User: The target is an archaeal DUF1805 domain-containing protein, or possibly one domain of it.

Target sequence: MIQIQKIENSTGIRIEMQNAPLLLLIAEKGFIACGYLNIEIAEKIGDCACAVSGVKTFEDVLNAKIDVMTSRAKELGIVEGMPCSEALKLMG

Starting nanobody, numbered sequentially along the chain: EVQLVESGGGLVQAGGSLRLSCVASGIIFLSKVLAWYRQPPGNERDWVATIAGDLTMYADSVKGRFTVSRDNAKNTLYLQMNSLEPEDTATYYCWDQGRKIWGQGTLVTVSS

Here is the predicted structure of the unmutated complex.
Amino acid sequence: MIQIQKIENSTGIRIEMQNAPLLLLIAEKGFIACGYLNIEIAEKIGDCACAVSGVKTFEDVLNAKIDVMTSRAKELGIVEGMPCSEALKLMG
Amino acid sequence: EVQLVESGGGLVQAGGSLRLSCVASGIIFLSKVLAWYRQPPGNERDWVATIAGDLTMYADSVKGRFTVSRDNAKNTLYLQMNSLEPEDTATYYCWDQGRKIWGQGTLVTVSS
């Protein structure tokens, strides 16, 4: 099933996949995704993107700490260990 | 070779204040994105604060008590720590994101 709702300054999308949900938080300047995202592809495309793993809910994503990101996300000031809720503020 | 050097750590009583500094050696300017981390004894290194241009961000545990700032003329990053608690005891590190370098750390001990 697909769930779409507003999450802080982003549009949250949760899709039930076969064994884990696909989770996205899409903001004006970038997005945060679960581990289904290929960060290397996002980097090549020039996205401002961050990925987190081990998440099943929007709340899990917001509390997860950033450990992979594209260079455009780094330029906004997103750093390792920052919670996604703080990273979204830089993306909005 | 660029090195980051933290200073200003020490022993302070709970409720007290300290100001940490981080400078880059040599003629190289600090990058746009700078951060403070801390590593409490026996624990992992935790993010504390970030400054990116005019924007500042803080971990929830330090909001309202800590202030990150920079002085571009002095090429120095600061962390003003007020209302210190014993749980703030840690080695504090500065991080330069553009150069991908850590400082060596300065120990802050907050006694009750």
């Amino acid at each position: 099933m697909i769930q779409i709702q507003k999450i802080e300054n982003s549009t949250g999308i949760r899709i039930e996949m076969q064994n884990a949900p696909l989770l996205l938080l899409i903001a004006e300047k970038g997005f945060i995704a679960c581990g289904y995202l290929n960060i290397e592809i996002a980097e090549k495309i020039g996205d401002c993107a961050c990925a987190v793993s081990g998440v099943k809910t929007f709340e899990d994503v917001l509390n997860a700490k950033i450990d992979v990101m594209t260079s455009r996300a780094k330029e906004l000031g997103i750093v390792e260990g920052m919670p996604c809720s703080e990273a979204l503020k830089l993306m909005g | 070779e660029v090195q980051l050097v933290e200073s200003g750590g020490g022993l302070v009583q709970a409720g007290g204040s300290l100001r940490l500094s981080c400078v880059a050696s040599g003629i190289i300017f600090l990058s746009k994105v700078l951060a403070w981390y801390r590593q409490p004894p026996g624990n992992e290194r935790d993010w504390v604060a970030t400054i990116a241009g005019d924007l500042t961000m803080y971990a929830d545990s330090v909001k309202g008590r800590f202030t990150v700032s920079r002085d571009n003329a002095k090429n120095t990053l600061y962390l003003q720590m007020n209302s210190l608690e014993p749980e703030d005891t840690a080695t504090y590190y500065c991080w330069d994101q553009g150069r991908k370098i850590w400082g060596q750390g300065t120990l802050v001990t907050v006694s009750s």

Advisor: All structures and binding effects discussed here are computed, not measured.

User: What does A52T do in the binder's CDR2, where Ala52 only grazes target Leu76 and Gly77?

Advisor: It is predicted to strengthen binding and becomes the running best. Thr52 packs against target Gly77, and binder Gln97 gains contact with target Val79. Glycine leaves its backbone exposed, and threonine probably covers it better than alanine does.

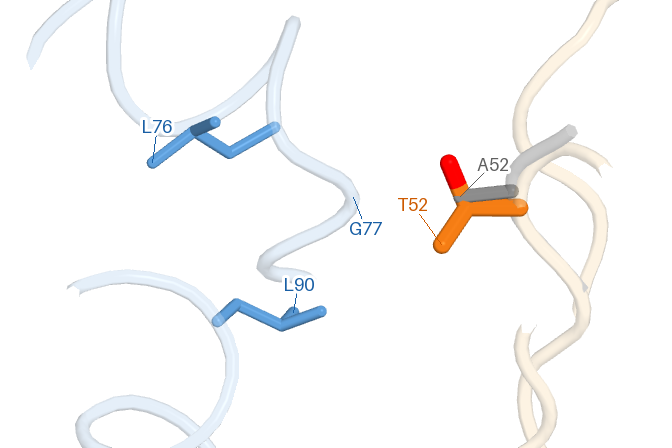
A52T beside target Leu76, Gly77 and Leu90, with the old side chain gray, the new one orange and target residues blue. Throughout, dashed lines are the polar contacts of just the one model drawn; some don't hold up in repeat predictions, and the text doesn't count them.

User: What about T50Q, L55F and M57L together in CDR2? Thr50 rests on target Met82, Leu55 brushes Leu90, and Met57 lies across Met82, Glu86, Lys89 and Leu90.

Advisor: Computed binding goes down, so the running best stands. Gln50 hydrogen-bonds to the target's Gly77 backbone and touches Val79, Phe55 meets Leu90, and Leu57 keeps only Lys89 and Leu90. Binder Trp47, Thr52 and Gln97 each lose some packing, suggesting a disturbed fit, but no single replacement can be blamed.

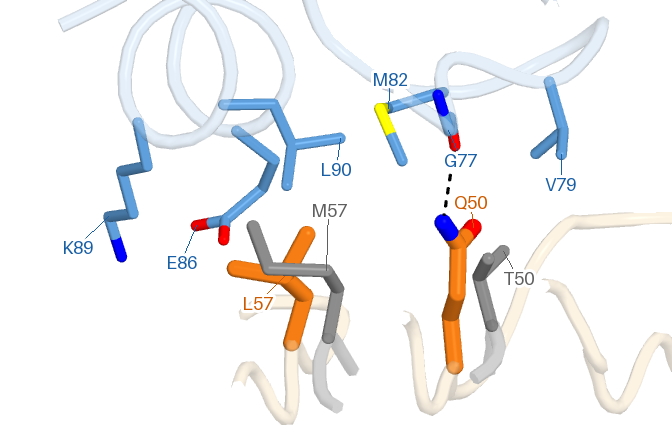
M57L and T50Q with target Gly77, Val79, Met82, Glu86, Lys89 and Leu90.

User: Binder Arg99, in CDR3, has no steady target contact. How does R99L fare?

Advisor: It is about level by the score and is not kept. Leu99 makes no lasting contact either, although binder Ala35 now touches target Val79.

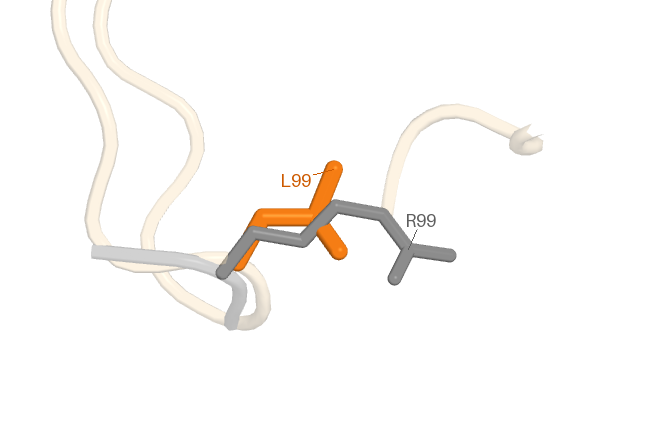
R99L, with no target residue near enough to draw.

User: Consider L55M, M57Q and Q97M. Binder Leu55 and Met57 have the contacts just described, while Gln97, in CDR3, hydrogen-bonds to the backbone of target Lys74 and Ile78 and packs against Lys74 and Val79.

Advisor: This variant is a large predicted loss and is dropped. It has no reliable modelled pose. Removing hydrogen-bonding groups at 97 or adding polarity at 57 could each hurt, but their effects cannot be separated here.

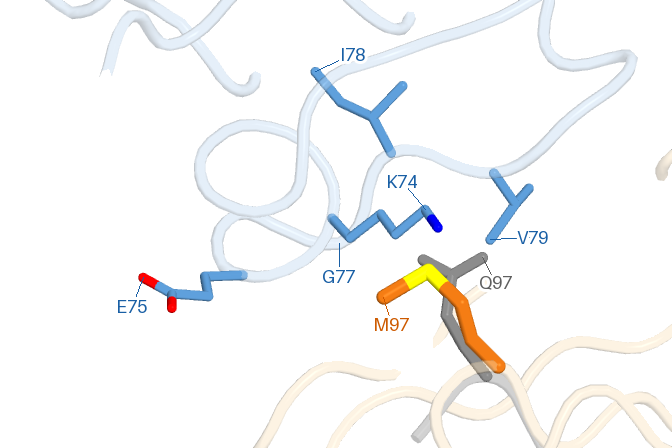
Q97M with target Lys74, Glu75, Gly77, Ile78 and Val79.

User: And D54G, at a CDR2 position without persistent target contact?

Advisor: Computed binding hardly moves, and Asp54 stays. Glycine also makes no steady contact, so this side chain seems to matter little.

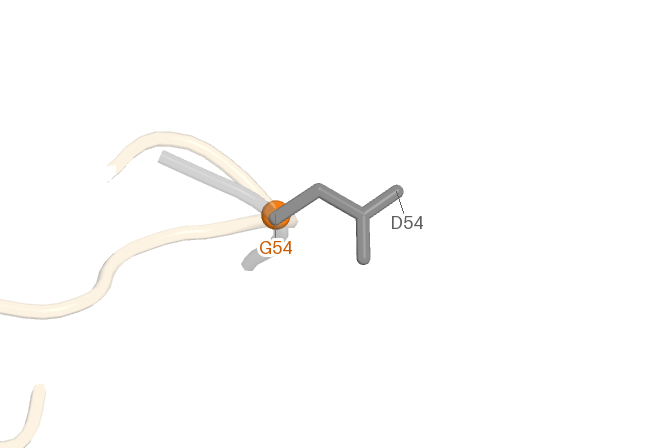
D54G, with no target residue close enough to show.

User: Q97N shortens the binder glutamine that bonds to the backbone of target Lys74 and Ile78. What follows?

Advisor: It is expected to reduce affinity sharply, so Gln97 remains. No dependable pose emerges. Asparagine has the same amide but one less carbon, and probably cannot reach both backbone partners.

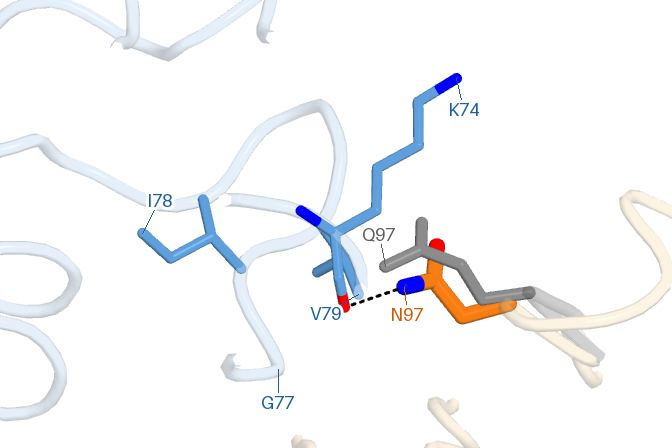
Q97N with target Lys74, Gly77, Ile78 and Val79.

User: In CDR1, binder Val33 sits against target Gly77. What does V33H do?

Advisor: The variant is far inferior by the score and is set aside. Its placement is uncertain, but a larger, polar ring may fit poorly so close to the target backbone.

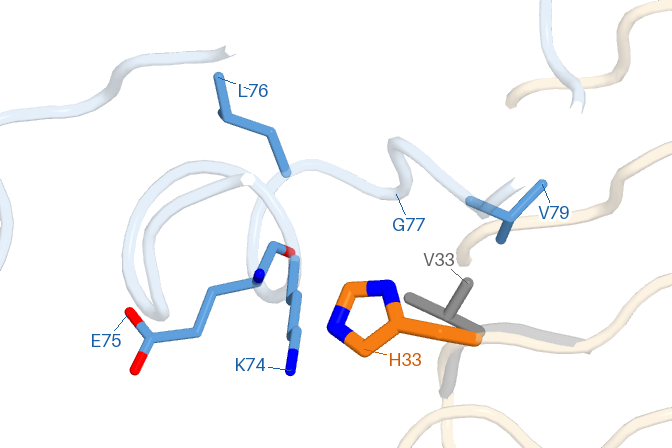
V33H laid onto the earlier design's pose, with target Lys74, Glu75, Leu76, Gly77 and Val79.

User: How about I28L and F29G in CDR1, with L55I in CDR2? Ile28 and Phe29 have no steady target contacts, and Leu55 just grazes target Leu90.

Advisor: Together they give a predicted gain, and all three enter the running best. Leu28 and Gly29 still lack stable contacts, and Ile55 only brushes target Leu90. The contacts do not explain the gain, and no replacement can take individual credit.

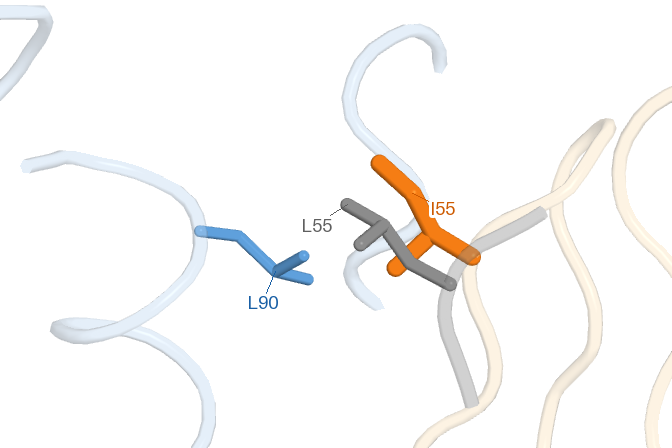
L55I beside target Leu90.

User: Returning to binder Val33, which rests on target Gly77, what happens with V33F?

Advisor: It is predicted to weaken binding, so valine stays. Phe33 packs against target Lys74 and Glu75 instead. Binder Lys32 gains a salt bridge to target Glu75, and binder Ala35 and Thr50 pick up packing. However, binder Tyr37 loses its packing on target Glu80, Lys63 its salt bridge to Glu86, and Gln97 its bond to the Lys74 backbone. As with histidine, the ring seems too bulky, here shifting the wider interface.

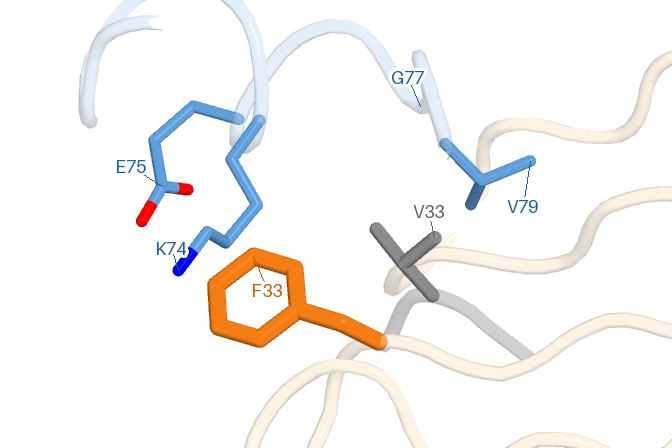
V33F with target Lys74, Glu75, Gly77 and Val79.

User: Binder Tyr58, in CDR2, makes only glancing contact with target Glu86. What about Y58D?

Advisor: Computed binding goes down, and the replacement is discarded. Asp58 also scarcely meets target Glu86, but binder Lys63 loses its salt bridge to that residue. Extra negative charge, with binder Asp60 already nearby, may repel the glutamate or compete for the lysine.

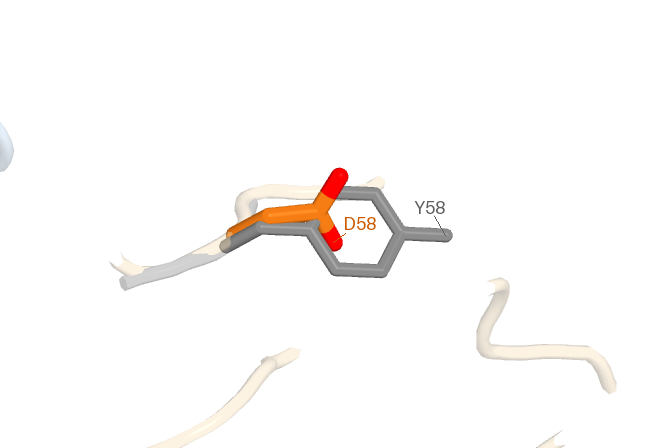
Y58D, with no target residue within drawing range.

User: What does M57L do alone? Binder Met57 currently touches target Glu86, Lys89 and Leu90.

Advisor: This variant is superior by the score and becomes the running best. Leu57 packs against target Met82, Lys89 and Leu90. Binder Thr50 gains contact with target Met82, Ile55 settles on Leu90, and Thr52 hydrogen-bonds to the Leu76 backbone. A salt bridge from binder Asp46 to target Lys65 disappears, as does a like-charge approach between binder Lys100 and target Lys74.

Compact leucine probably seats CDR2 more snugly on this hydrophobic patch. That points to T50Q or L55F as the likelier trouble in the earlier combination, though the background differs.

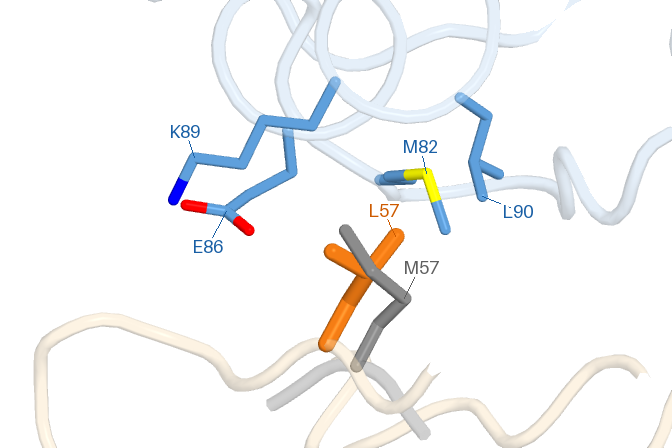
M57L with target Met82, Glu86, Lys89 and Leu90.

User: Binder Thr52 now bonds to the backbone of target Leu76 and packs against Gly77 and Leu90. How does T52N compare?

Advisor: It is a large predicted loss, so Thr52 stays. Asn52 retains the hydrogen bond and the Gly77 contact but loses Leu90, and binder Trp47 leaves target Val79. The Asp46 salt bridge and the Lys100 like-charge approach both return on the binder. A flat, polar amide may suit this spot poorly, though the contacts do not account for the size of the drop.

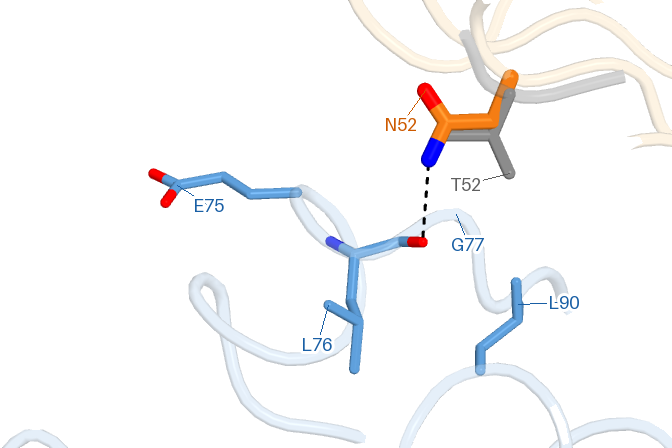
T52N with target Glu75, Leu76, Gly77 and Leu90.

User: And L57K, where the binder's leucine lies on target Met82, Lys89 and Leu90?

Advisor: It is expected to reduce affinity greatly and is not carried forward. There is no trustworthy pose. Lysine would put a positive charge on a hydrophobic patch beside target Lys89, probably adding repulsion to the cost of shedding water.

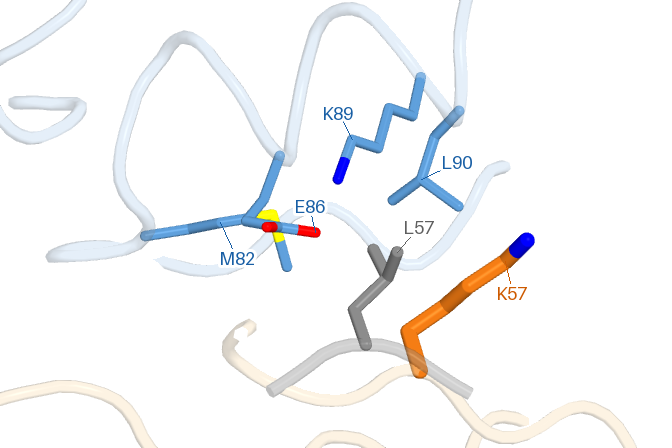
L57K with target Met82, Glu86, Lys89 and Leu90.

User: T52V removes the hydroxyl from binder Thr52, which contacts target Leu76, Gly77 and Leu90. Does that matter?

Advisor: Computed binding is essentially unchanged, and the running best keeps threonine. Val52 packs against target Gly77 without the hydrogen bond or the Leu90 contact, and binder Trp47 loses target Val79. Valine shares threonine's compact, branched shape, which seems to count for more than the bond.

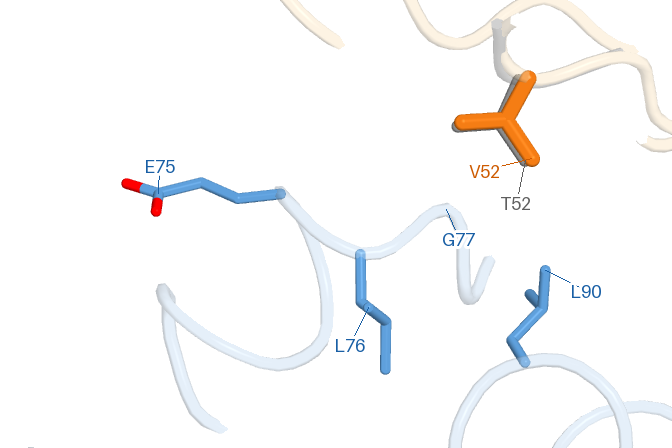
T52V with target Glu75, Leu76, Gly77 and Leu90.

User: What about T52Q, replacing that same threonine against target Leu76, Gly77 and Leu90?

Advisor: The variant is inferior by the score, so threonine stays. Gln52 bonds to the target's Leu76 backbone and packs against Leu76 and Gly77, while binder Lys100 again approaches target Lys74. Both amides keep the hydrogen bond yet trail valine, which supports a preference for a small, branched side chain.

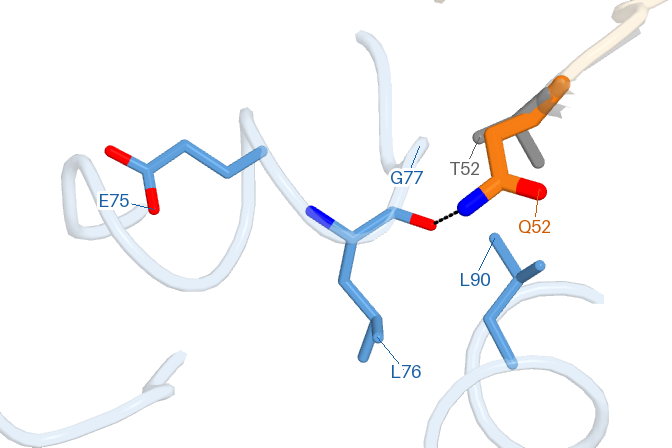
T52Q with target Glu75, Leu76, Gly77 and Leu90.

User: Binder Arg99 still has no steady target contact. What does R99L do in the current running best?

Advisor: Again there is no clear predicted change, and arginine is retained. Leu99 finds no stable partner, so this position probably contributes little to the interface.

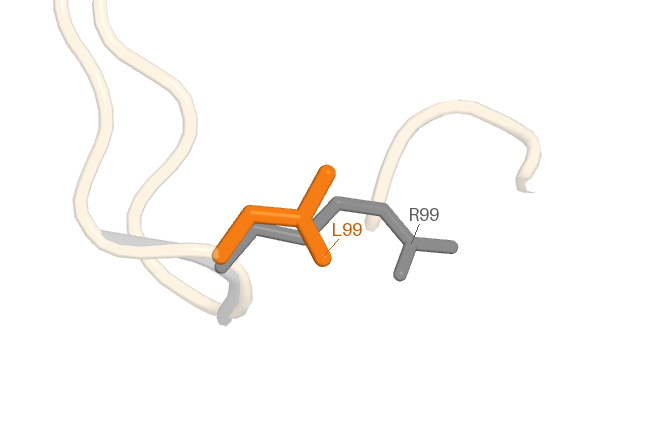
R99L, with no target residue near enough to appear.

User: And Q97M alone? Binder Gln97 still bonds to the backbone of target Lys74 and Ile78 and packs against Lys74 and Val79.

Advisor: Computed binding goes down steeply, and the replacement is rejected. Met97 preserves the packing, and binder Leu57 gains contact with target Glu86, but both of the glutamine's hydrogen bonds vanish. Taken with Q97N, this suggests the site needs both glutamine's amide and its reach.

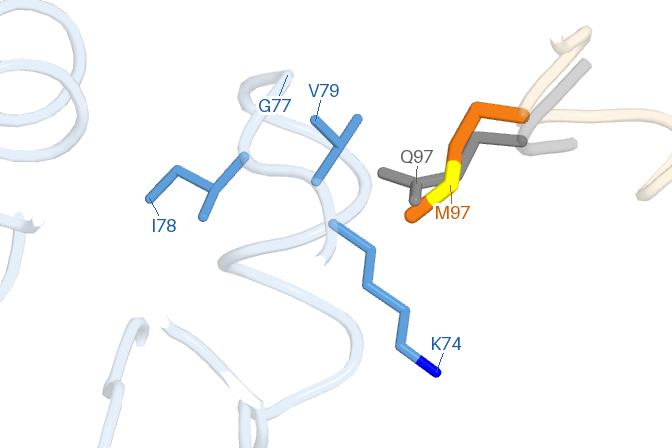
Q97M with target Lys74, Gly77, Ile78 and Val79.

User: Which design is best overall?

Advisor: The one carrying I28L, F29G, A52T, L55I and M57L. It is far superior to the start by the score, with a confidently predicted interface.

Its sequence is: EVQLVESGGGLVQAGGSLRLSCVASGILGLSKVLAWYRQPPGNERDWVATITGDITLYADSVKGRFTVSRDNAKNTLYLQMNSLEPEDTATYYCWDQGRKIWGQGTLVTVSS

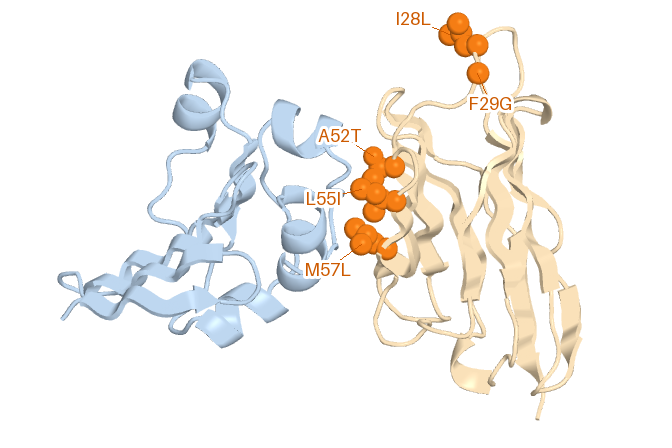
The whole final complex, with the target pale blue, the binder pale orange and side chains that differ from the start as orange spheres.

User: What does this target want from a binder?

Advisor: The predictions favor close packing and hydrogen bonds to its exposed backbone. On the binder, they favor glutamine at 97 to reach target Lys74 and Ile78, small valine at 33 and threonine or valine at 52 against target Gly77, and leucine at 57 on target Met82, Lys89 and Leu90. Binder Ala35, Thr50 and Ile55 add packing around these.

The framework also contributes, although it was never varied. Binder Trp47 covers target Val79, Gly81, Met82, Pro83 and Glu86, Tyr37 bonds to the Glu80 backbone, and Lys63 pairs with Glu86.

Binder positions 54 and 99 appear tolerant. The predictions argue against rings at 33, amides at 52, positive charge at 57, negative charge at 58, and a shorter or nonpolar side chain at 97.